# Fitting an antibody Fv to alanyl-tRNA synthetase

How does an antibody grip a surface that offers few large side chains? This site on alanyl-tRNA synthetase from Granulicella aggregans is a patch of strands and loops rich in alanine, serine, threonine and proline, with scattered charged and aliphatic residues. Any polar group buried here gives up its water and needs a partner in return.

Target: MTDTRLTFTSQVTDIRLESRSGLAARWQIALEHTLFTSASSTGTLLAIAPSGARLEVPVLGVVEEDGTVWHIVDKPLTDGTEVTGTLAEFLA

Starting Fv: VH: EVQLVESGGGLVQPGGSLRLSCAASGFTLSDYVIHWVRQAPGKGLEWVASILSSIGRTSYADSVKGRFTISADTSKNTAYLQMNSLRAEDTAVYYCARFRPVTFNSPGTADRDYWGQGTLVTVSS VL: DIQMTQSPSSLSASVGDRVTITCRASQSDEYLVVAWYQQKPGKAPKLLIYSDSNLQSGVPSRFSGSRSGTDFTLTISSLQPEDFATYYCQQISLFSLPTFGQGTKVELK

The two are predicted to dock like this:
Amino acid sequence: MTDTRLTFTSQVTDIRLESRSGLAARWQIALEHTLFTSASSTGTLLAIAPSGARLEVPVLGVVEEDGTVWHIVDKPLTDGTEVTGTLAEFLA
Amino acid sequence: EVQLVESGGGLVQPGGSLRLSCAASGFTLSDYVIHWVRQAPGKGLEWVASILSSIGRTSYADSVKGRFTISADTSKNTAYLQMNSLRAEDTAVYYCARFRPVTFNSPGTADRDYWGQGTLVTVSS
Amino acid sequence: DIQMTQSPSSLSASVGDRVTITCRASQSDEYLVVAWYQQKPGKAPKLLIYSDSNLQSGVPSRFSGSRSGTDFTLTISSLQPEDFATYYCQQISLFSLPTFGQGTKVELK
Repeated sequence: MTDTRLTFTSQVTDIRLESRSGLAARWQIALEHTLFTSASSTGTLLAIAPSGARLEVPVLGVVEEDGTVWHIVDKPLTDGTEVTGTLAEFLA
Repeated sequence: EVQLVESGGGLVQPGGSLRLSCAASGFTLSDYVIHWVRQAPGKGLEWVASILSSIGRTSYADSVKGRFTISADTSKNTAYLQMNSLRAEDTAVYYCARFRPVTFNSPGTADRDYWGQGTLVTVSS
Repeated sequence: DIQMTQSPSSLSASVGDRVTITCRASQSDEYLVVAWYQQKPGKAPKLLIYSDSNLQSGVPSRFSGSRSGTDFTLTISSLQPEDFATYYCQQISLFSLPTFGQGTKVELK
């Protein structure tokens, strides 16, 4: 099977706490640009640190507010973090 | 096969400048973080700088910040270390390297580290 | 930044000895691992152990790595003549620049 999932590169521009349940927290992050939409709202973000270390962060959903797409994640990604986004759905 | 080859080392006076090259083959350089690591004679390894050229990310050790610039030319598949305002303590063998990738929250893939042979920079009056 | 304190700075051992080298990270982190490298004179470093305890392909099984909190250990279960070298730990994390320990020189007696 050929993987035809859409990918894009971006940078984190903002982060906010969505909720805290016990010790677990949910965060919402804004990106400089994104291919995630309400219709295609799940996938992953891959963060790459200066050390070369990588963190794969699931995108659990999105919230659109005043023209900003907020990506729901379970790991904080700070402002300025470079990411590669991959949508979960394959496009025809 | 993956290879990294450094060049450009030599003898330079304090305050001088030198540009090192790290020619990559067997992989696309812009897909990986490329590192410079140096080792002064008889001393340990010191991380110097890194670049991920696909996104323009550069980072530097405090000891070289403001004096050294890491860059890449993707058409030549080559990374560079421009060293300005050189000091005696910059005397070292300089390696370029591609470390084994570490990915948190995801299965890793089979890989390994790759290092060049090193190039000697001597800063002496 | 996270400092790696490596000990001992040198040791002498005989063929067949068990050798233990330790690194301590200055702070704990969920997204921090340690790699171990071997370096012989005049050569580039060579990866032995990645992500604390995983053996790199092609490295003899007498090498092993372990972690307890902020303490990381490289063990050579039965030292061989070719293991005369200097060993370095390196921390790799999401939140710090990668740093090396000071090195441990292993000399055959």

Every structure and effect on binding described here comes from computation, not experiment. Numbering is sequential along each chain. Binder residues carry VH or VL, and residues without a chain label are the target's. Each step modifies the template, meaning the best design so far.

## Step 1: VH V33H/P101S

VH V33 in CDR-H1 rests against G52, while VH P101 in CDR-H3 makes no lasting contact. Predicted binding improves, and this becomes the template.

The histidine keeps G52 and hydrogen-bonds to the A49 backbone; the serine stays out of contact. Satisfying a backbone group may help, but so may a more flexible CDR-H3, and the swaps are not separated.

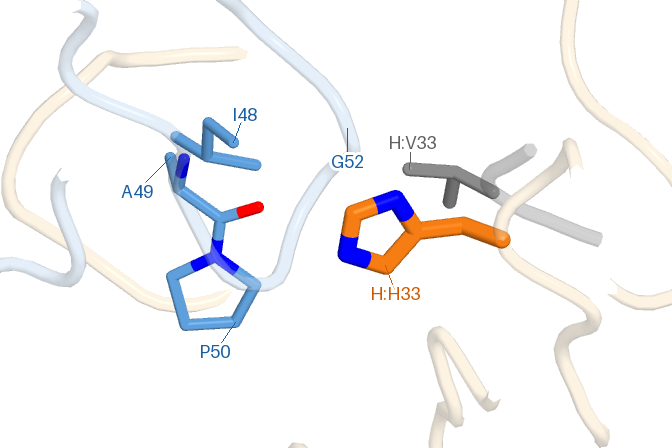
VH V33H near target I48, A49, P50 and G52, with the old side chain gray, the new one orange and target residues blue. Each close-up shows one of several predicted models, with close polar atoms joined by dashes; some don't hold up in repeat predictions, and the text doesn't count them.

## Step 2: VL P98L

VL P98 in CDR-L3 sits against S51. One would expect the variant to bind about as tightly as the template, which stays.

Leucine only grazes S51, and hydrogen bonds along I48 to P50 rearrange. The proline ring seems dispensable.

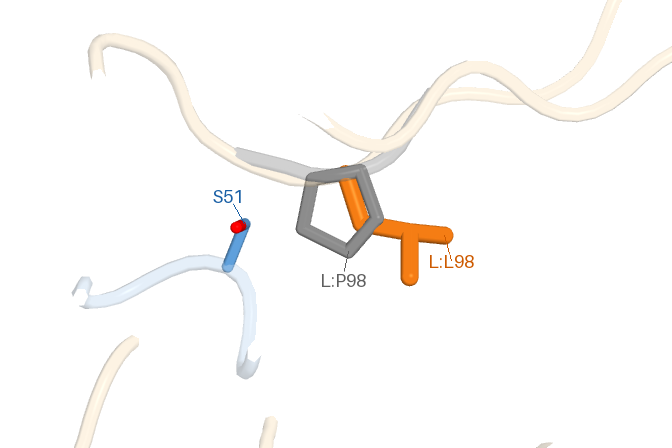
VL P98L by target S51, with the old binder overlaid on the new pose.

## Step 3: VL I92D/S93T/F95Y/L97Q

In CDR-L3, VL I92 brushes S51 and A53, VL S93 bonds to S51 through its backbone, VL F95 covers L77 and T78, and VL L97 meets P50. Predicted affinity is sharply lowered, so the template stands.

The Fv settles differently. Aspartate bonds to S51 and tyrosine to the T78 backbone, but threonine gives up the S51 bond and glutamine hardly reaches P50. The new bonds probably cannot repay making a nonpolar loop so polar.

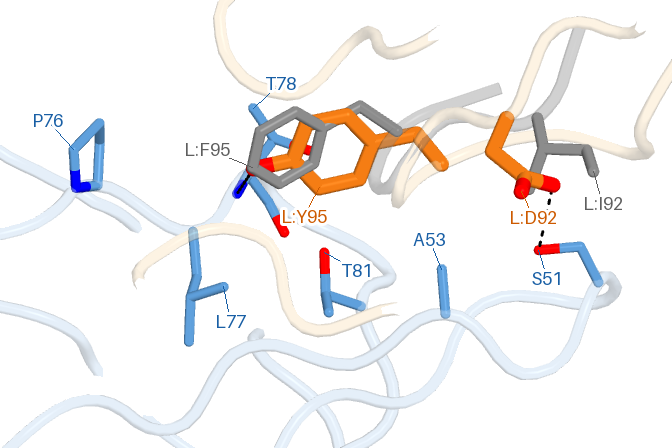
VL F95Y and I92D with target S51, A53, P76, L77, T78 and T81.

## Step 4: VH T103D

VH T103 in CDR-H3 lies against R54. Per the model, binding moves upward, and the swap enters the template.

Aspartate keeps that contact, and VH N105 gains a hydrogen bond to the E56 backbone. This lone swap earns the credit, plausibly because a short acidic side chain complements the arginine's charge.

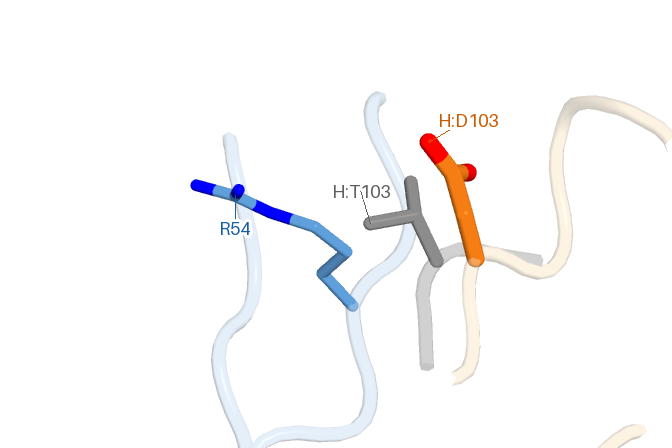
VH T103D beside target R54.

## Step 5: VH H33Y/D103E/N105R and VL F95L

VH H33 touches G52, VH D103 meets R54, VH N105 contacts L55 and E56, and VL F95 spans L77, T78 and T81. The variant shows poorer predicted binding and is dropped.

Glutamate forms a salt bridge with R54, and arginine one with D74. However, tyrosine moves onto I48 through P50, VH H35 loses S51, and leucine leaves L77 and T78. Exposed salt bridges may be poor compensation for that disturbed fit.

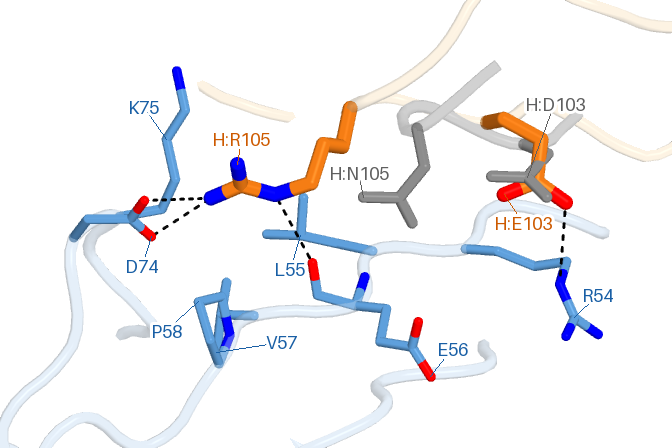
VH N105R and D103E among target R54 to P58, D74 and K75.

## Step 6: VH F99V

VH F99 in CDR-H3 only skims S51. The variant keeps its predicted affinity, and the template is unchanged.

Valine skims S51 too, so the ring apparently adds little to the interface.

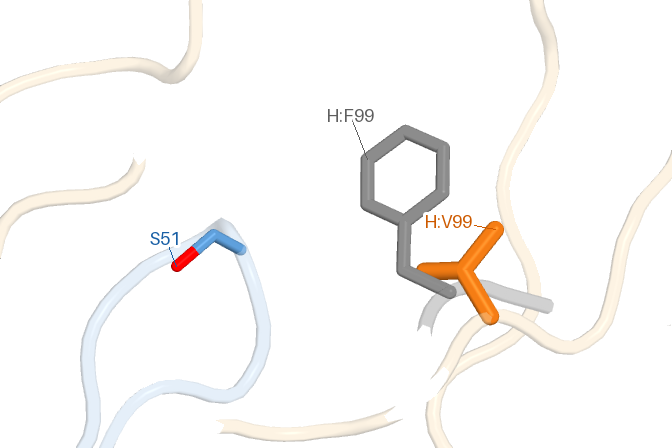
VH F99V near target S51.

## Step 7: VH R57S

VH R57 in CDR-H2 bonds to the I48 backbone and leans on E82. Modelled binding remains comparable, and the template retains arginine.

Serine hydrogen-bonds to E82, perhaps replacing what is lost. A positive charge appears optional here.

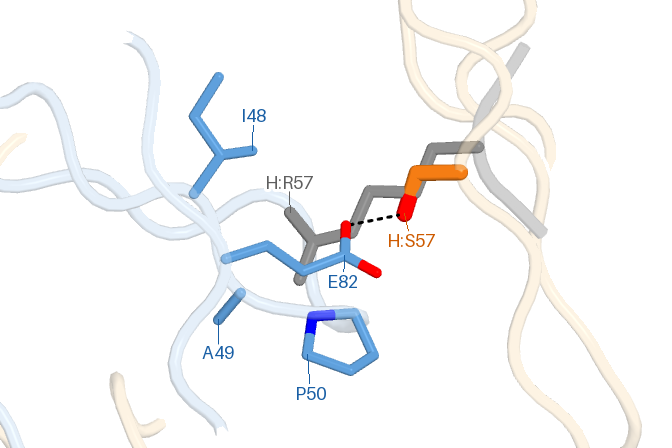
VH R57S with target I48, A49, P50 and E82.

## Step 8: VH R57S/F104Y and VL L94A/P98D

VH R57 contacts I48 and E82, and VL P98 meets S51. VH F104 covers A53 and L55 while pairing backbones with R54, and VL L94 touches A47, R54 and L55. One would expect far weaker binding, so the template stays.

Tyrosine preserves the phenylalanine's contacts, serine makes none, and aspartate sits against S51. Alanine abandons the leucine's patch. Since VH R57S alone is neutral, I suspect that lost packing or the added charge, though the hydroxyl is not excluded.

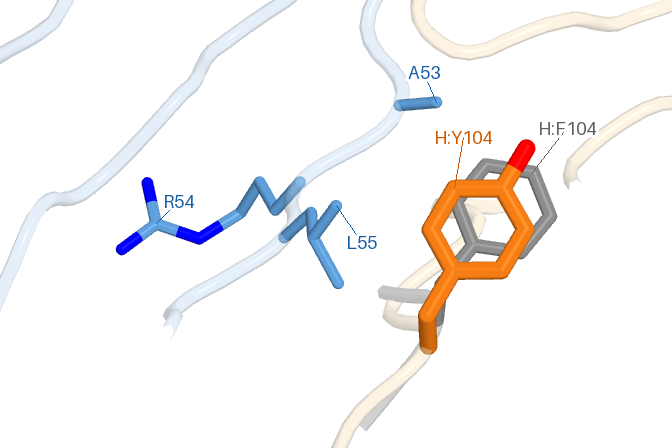
VH F104Y against target A53, R54 and L55.

## Step 9: VH R57M/D103T/F104G and VL F95N

Here VH R57 lies by I48 and E82, VH D103 by R54, VH F104 over A53 and L55, and VL F95 over L77, T78 and T81. Computed affinity is greatly lowered, and the variant is discarded.

Methionine lines I48 through P50, and asparagine bonds to T78 and T81. Threonine and glycine scarcely reach R54, and VH V102 loses its backbone bond there. Removing both rings while undoing step 4 probably loosens the central grip.

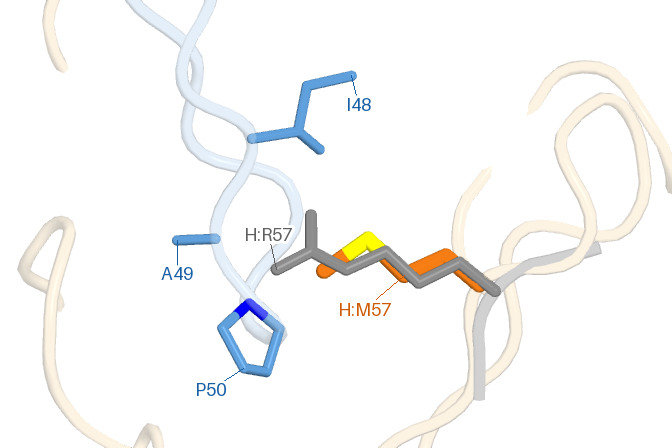
VH R57M along target I48, A49 and P50, with the old binder overlaid on the new pose.

## Step 10: VH S50A

VH S50 in CDR-H2 hydrogen-bonds to the P50 backbone. Per the model, binding moves neither up nor down, leaving the template in place.

Alanine cannot make that bond, which was perhaps worth little more than the water it displaced.

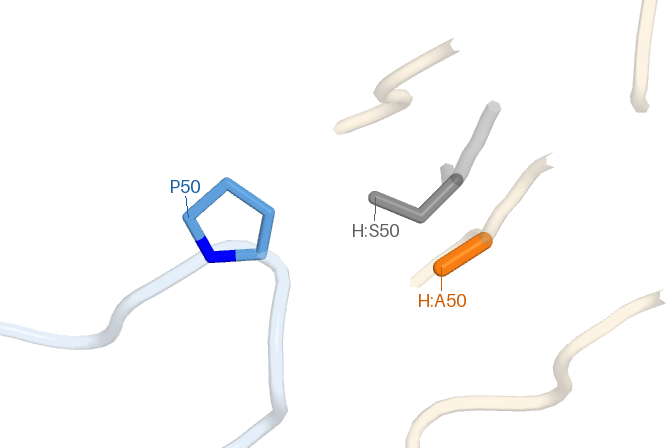
VH S50A next to target P50.

## Step 11: VL S93N/P98S

VL S93 now only brushes A49, S51 and A53, while VL P98 rests on S51. The variant shows essentially unchanged predicted binding and is not adopted.

The asparagine's backbone bonds to S51, while serine makes only glancing contact. Both positions seem to accept these neutral polar residues.

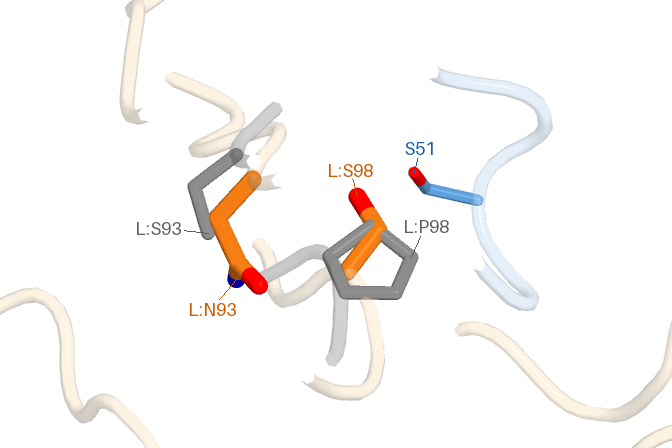
VL S93N and P98S around target S51.

## Step 12: VH R57D and VL S93G/F95Y/P98D

VH R57 engages I48 and E82, VL S93 and VL P98 flank S51, and VL F95 covers L77, T78 and T81. The variant loses predicted affinity, so the template holds.

Glycine bonds to S51 through its backbone, and tyrosine to the T78 backbone. VH D57 nearly lets go of I48, while VL D98 touches S51. The acids are my suspects: one may be repelled by E82, and the other has no positive partner on the target.

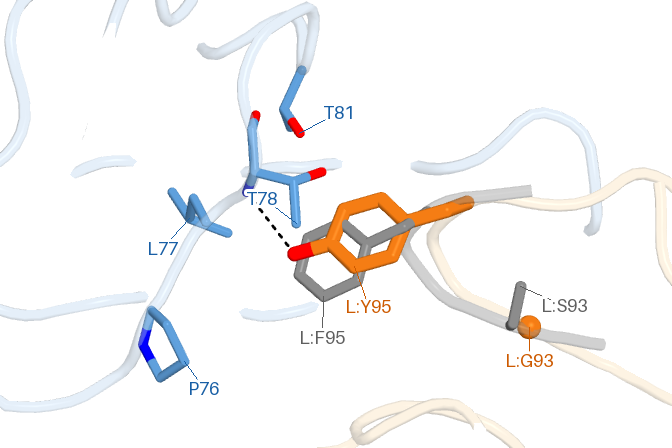
VL F95Y and S93G, with target P76, L77, T78 and T81.

## Step 13: VH H33N and VL F95Y

VH H33 meets G52, and VL F95 lies across L77, T78 and T81. Predicted binding remains comparable, and the template is kept.

Asparagine still meets G52, and tyrosine trades L77 for a T78 backbone bond. Unless the swaps cancel, tyrosine is tolerated and is unlikely to explain steps 3 and 12.

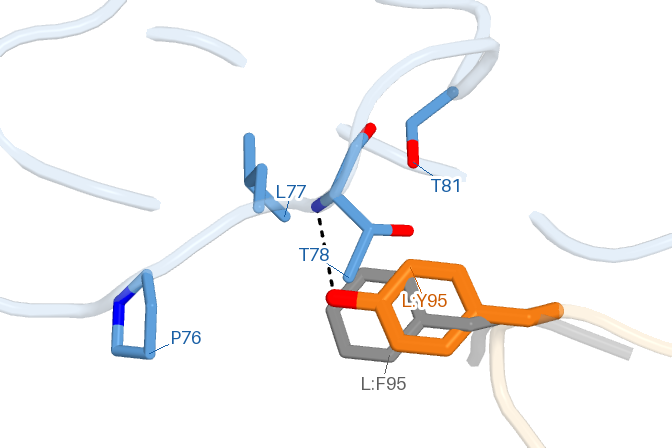
VL F95Y against target P76, L77, T78 and T81.

## Step 14: VH D103E and VL I92R

VH D103 lies against R54, and VL I92 lightly contacts S51 and A53. One would expect this variant to bind more weakly, and it is set aside.

Glutamate hardly engages R54. Arginine bonds to the S51 backbone, while VH H35 loses S51 and VH H33 loses G52. Crowding of that turn could be responsible, as could the longer acid.

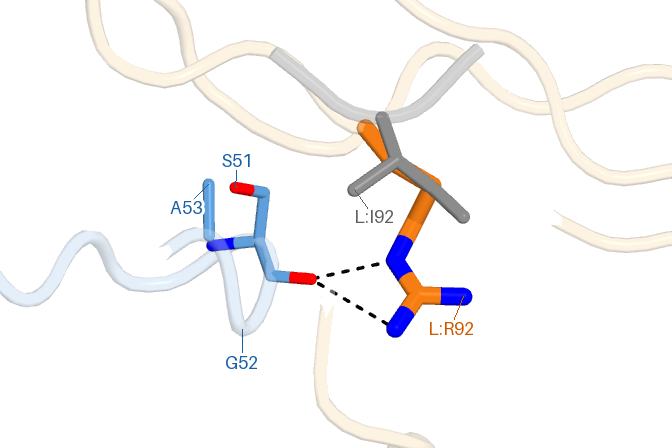
VL I92R by target S51, G52 and A53.

## Step 15: VH V102S/F104M/N105L and VL F95V

VH V102 and VH F104 touch A53 and pair backbones with R54. VH N105 bonds to the E56 backbone, and VL F95 spans L77, T78 and T81. Predicted affinity is lowered, and the template remains.

Serine and methionine preserve the R54 pairing, but methionine loses A53, leucine loses the E56 bond, and valine retains only T81. Backbone pairing alone is apparently insufficient.

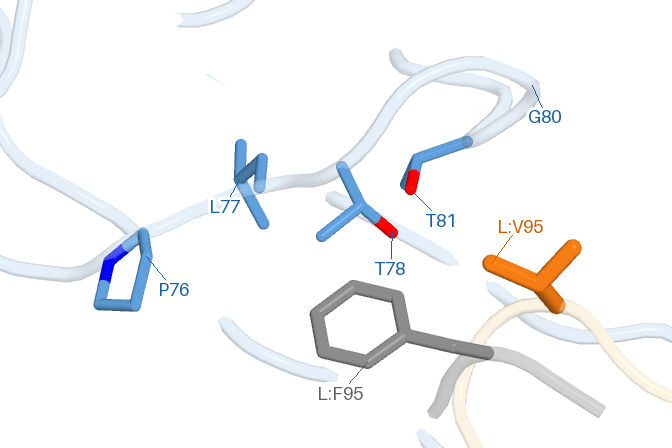
VL F95V with target P76, L77, T78, G80 and T81.

## Step 16: VH L52R/I55L and VL D29E/E30I

In the template, none of these CDR-H2 and CDR-L1 residues holds a persistent target contact. Per the model, binding moves upward, and all four swaps are carried forward.

VH L55 reaches I48, and VL I30 reaches P76, where VL Y31 adds packing and a backbone hydrogen bond. VH R52 and VL E29 stay out of contact. Extra nonpolar contact at the rim is the likely gain, though no swap is isolated.

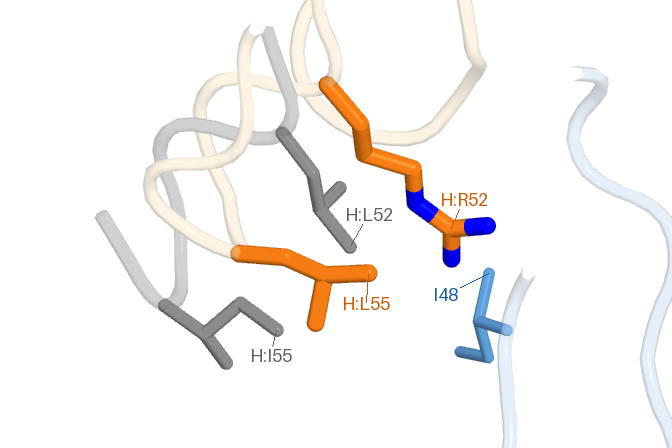
VH I55L and L52R near target I48.

## The best design

The overall best combines steps 1, 4 and 16 and is predicted to bind far better than the starting Fv, with a confidently modelled interface.

Final Fv: VH: EVQLVESGGGLVQPGGSLRLSCAASGFTLSDYHIHWVRQAPGKGLEWVASIRSSLGRTSYADSVKGRFTISADTSKNTAYLQMNSLRAEDTAVYYCARFRSVDFNSPGTADRDYWGQGTLVTVSS VL: DIQMTQSPSSLSASVGDRVTITCRASQSEIYLVVAWYQQKPGKAPKLLIYSDSNLQSGVPSRFSGSRSGTDFTLTISSLQPEDFATYYCQQISLFSLPTFGQGTKVELK

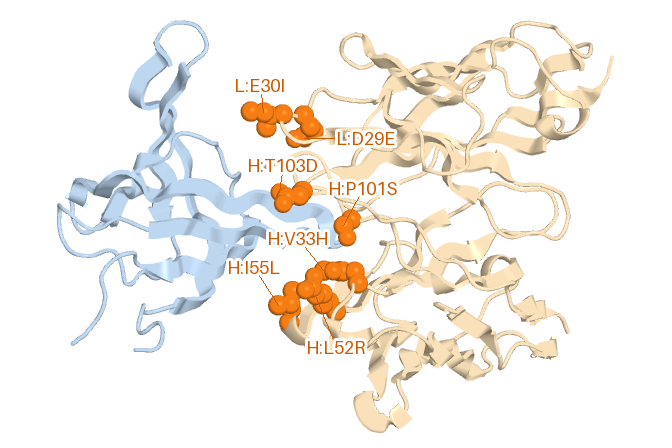
The final complex, with the target pale blue, the binder pale orange and side chains changed from the start as orange spheres.

## What this target wants

The predictions favor backbone pairing with R54 through VH V102 and VH F104, beside a short acid at VH 103 that forms a salt bridge with R54 in the final model. They favor nonpolar cover for A53 and L55 from VH F104, for A47 and L55 from VL L94, and an aromatic ring at VL 95 by T78 and T81.

Neutral polar side chains suit the target backbone, with VH H33 at A49, VH H35 at S51 and VH N105 at E56. Aliphatic residues at VH 55 and VL 30 appear to suit I48 and P76. VH 50, 57 and 99 and VL 93 and 98 accept the neutral replacements noted above.

The predictions disfavor charge at VL 92 or 98, an acid at VH 57, glutamate at VH 103, and smaller side chains at VH 104, VL 94 or VL 95. Those warnings come from combined swaps, so each is tentative.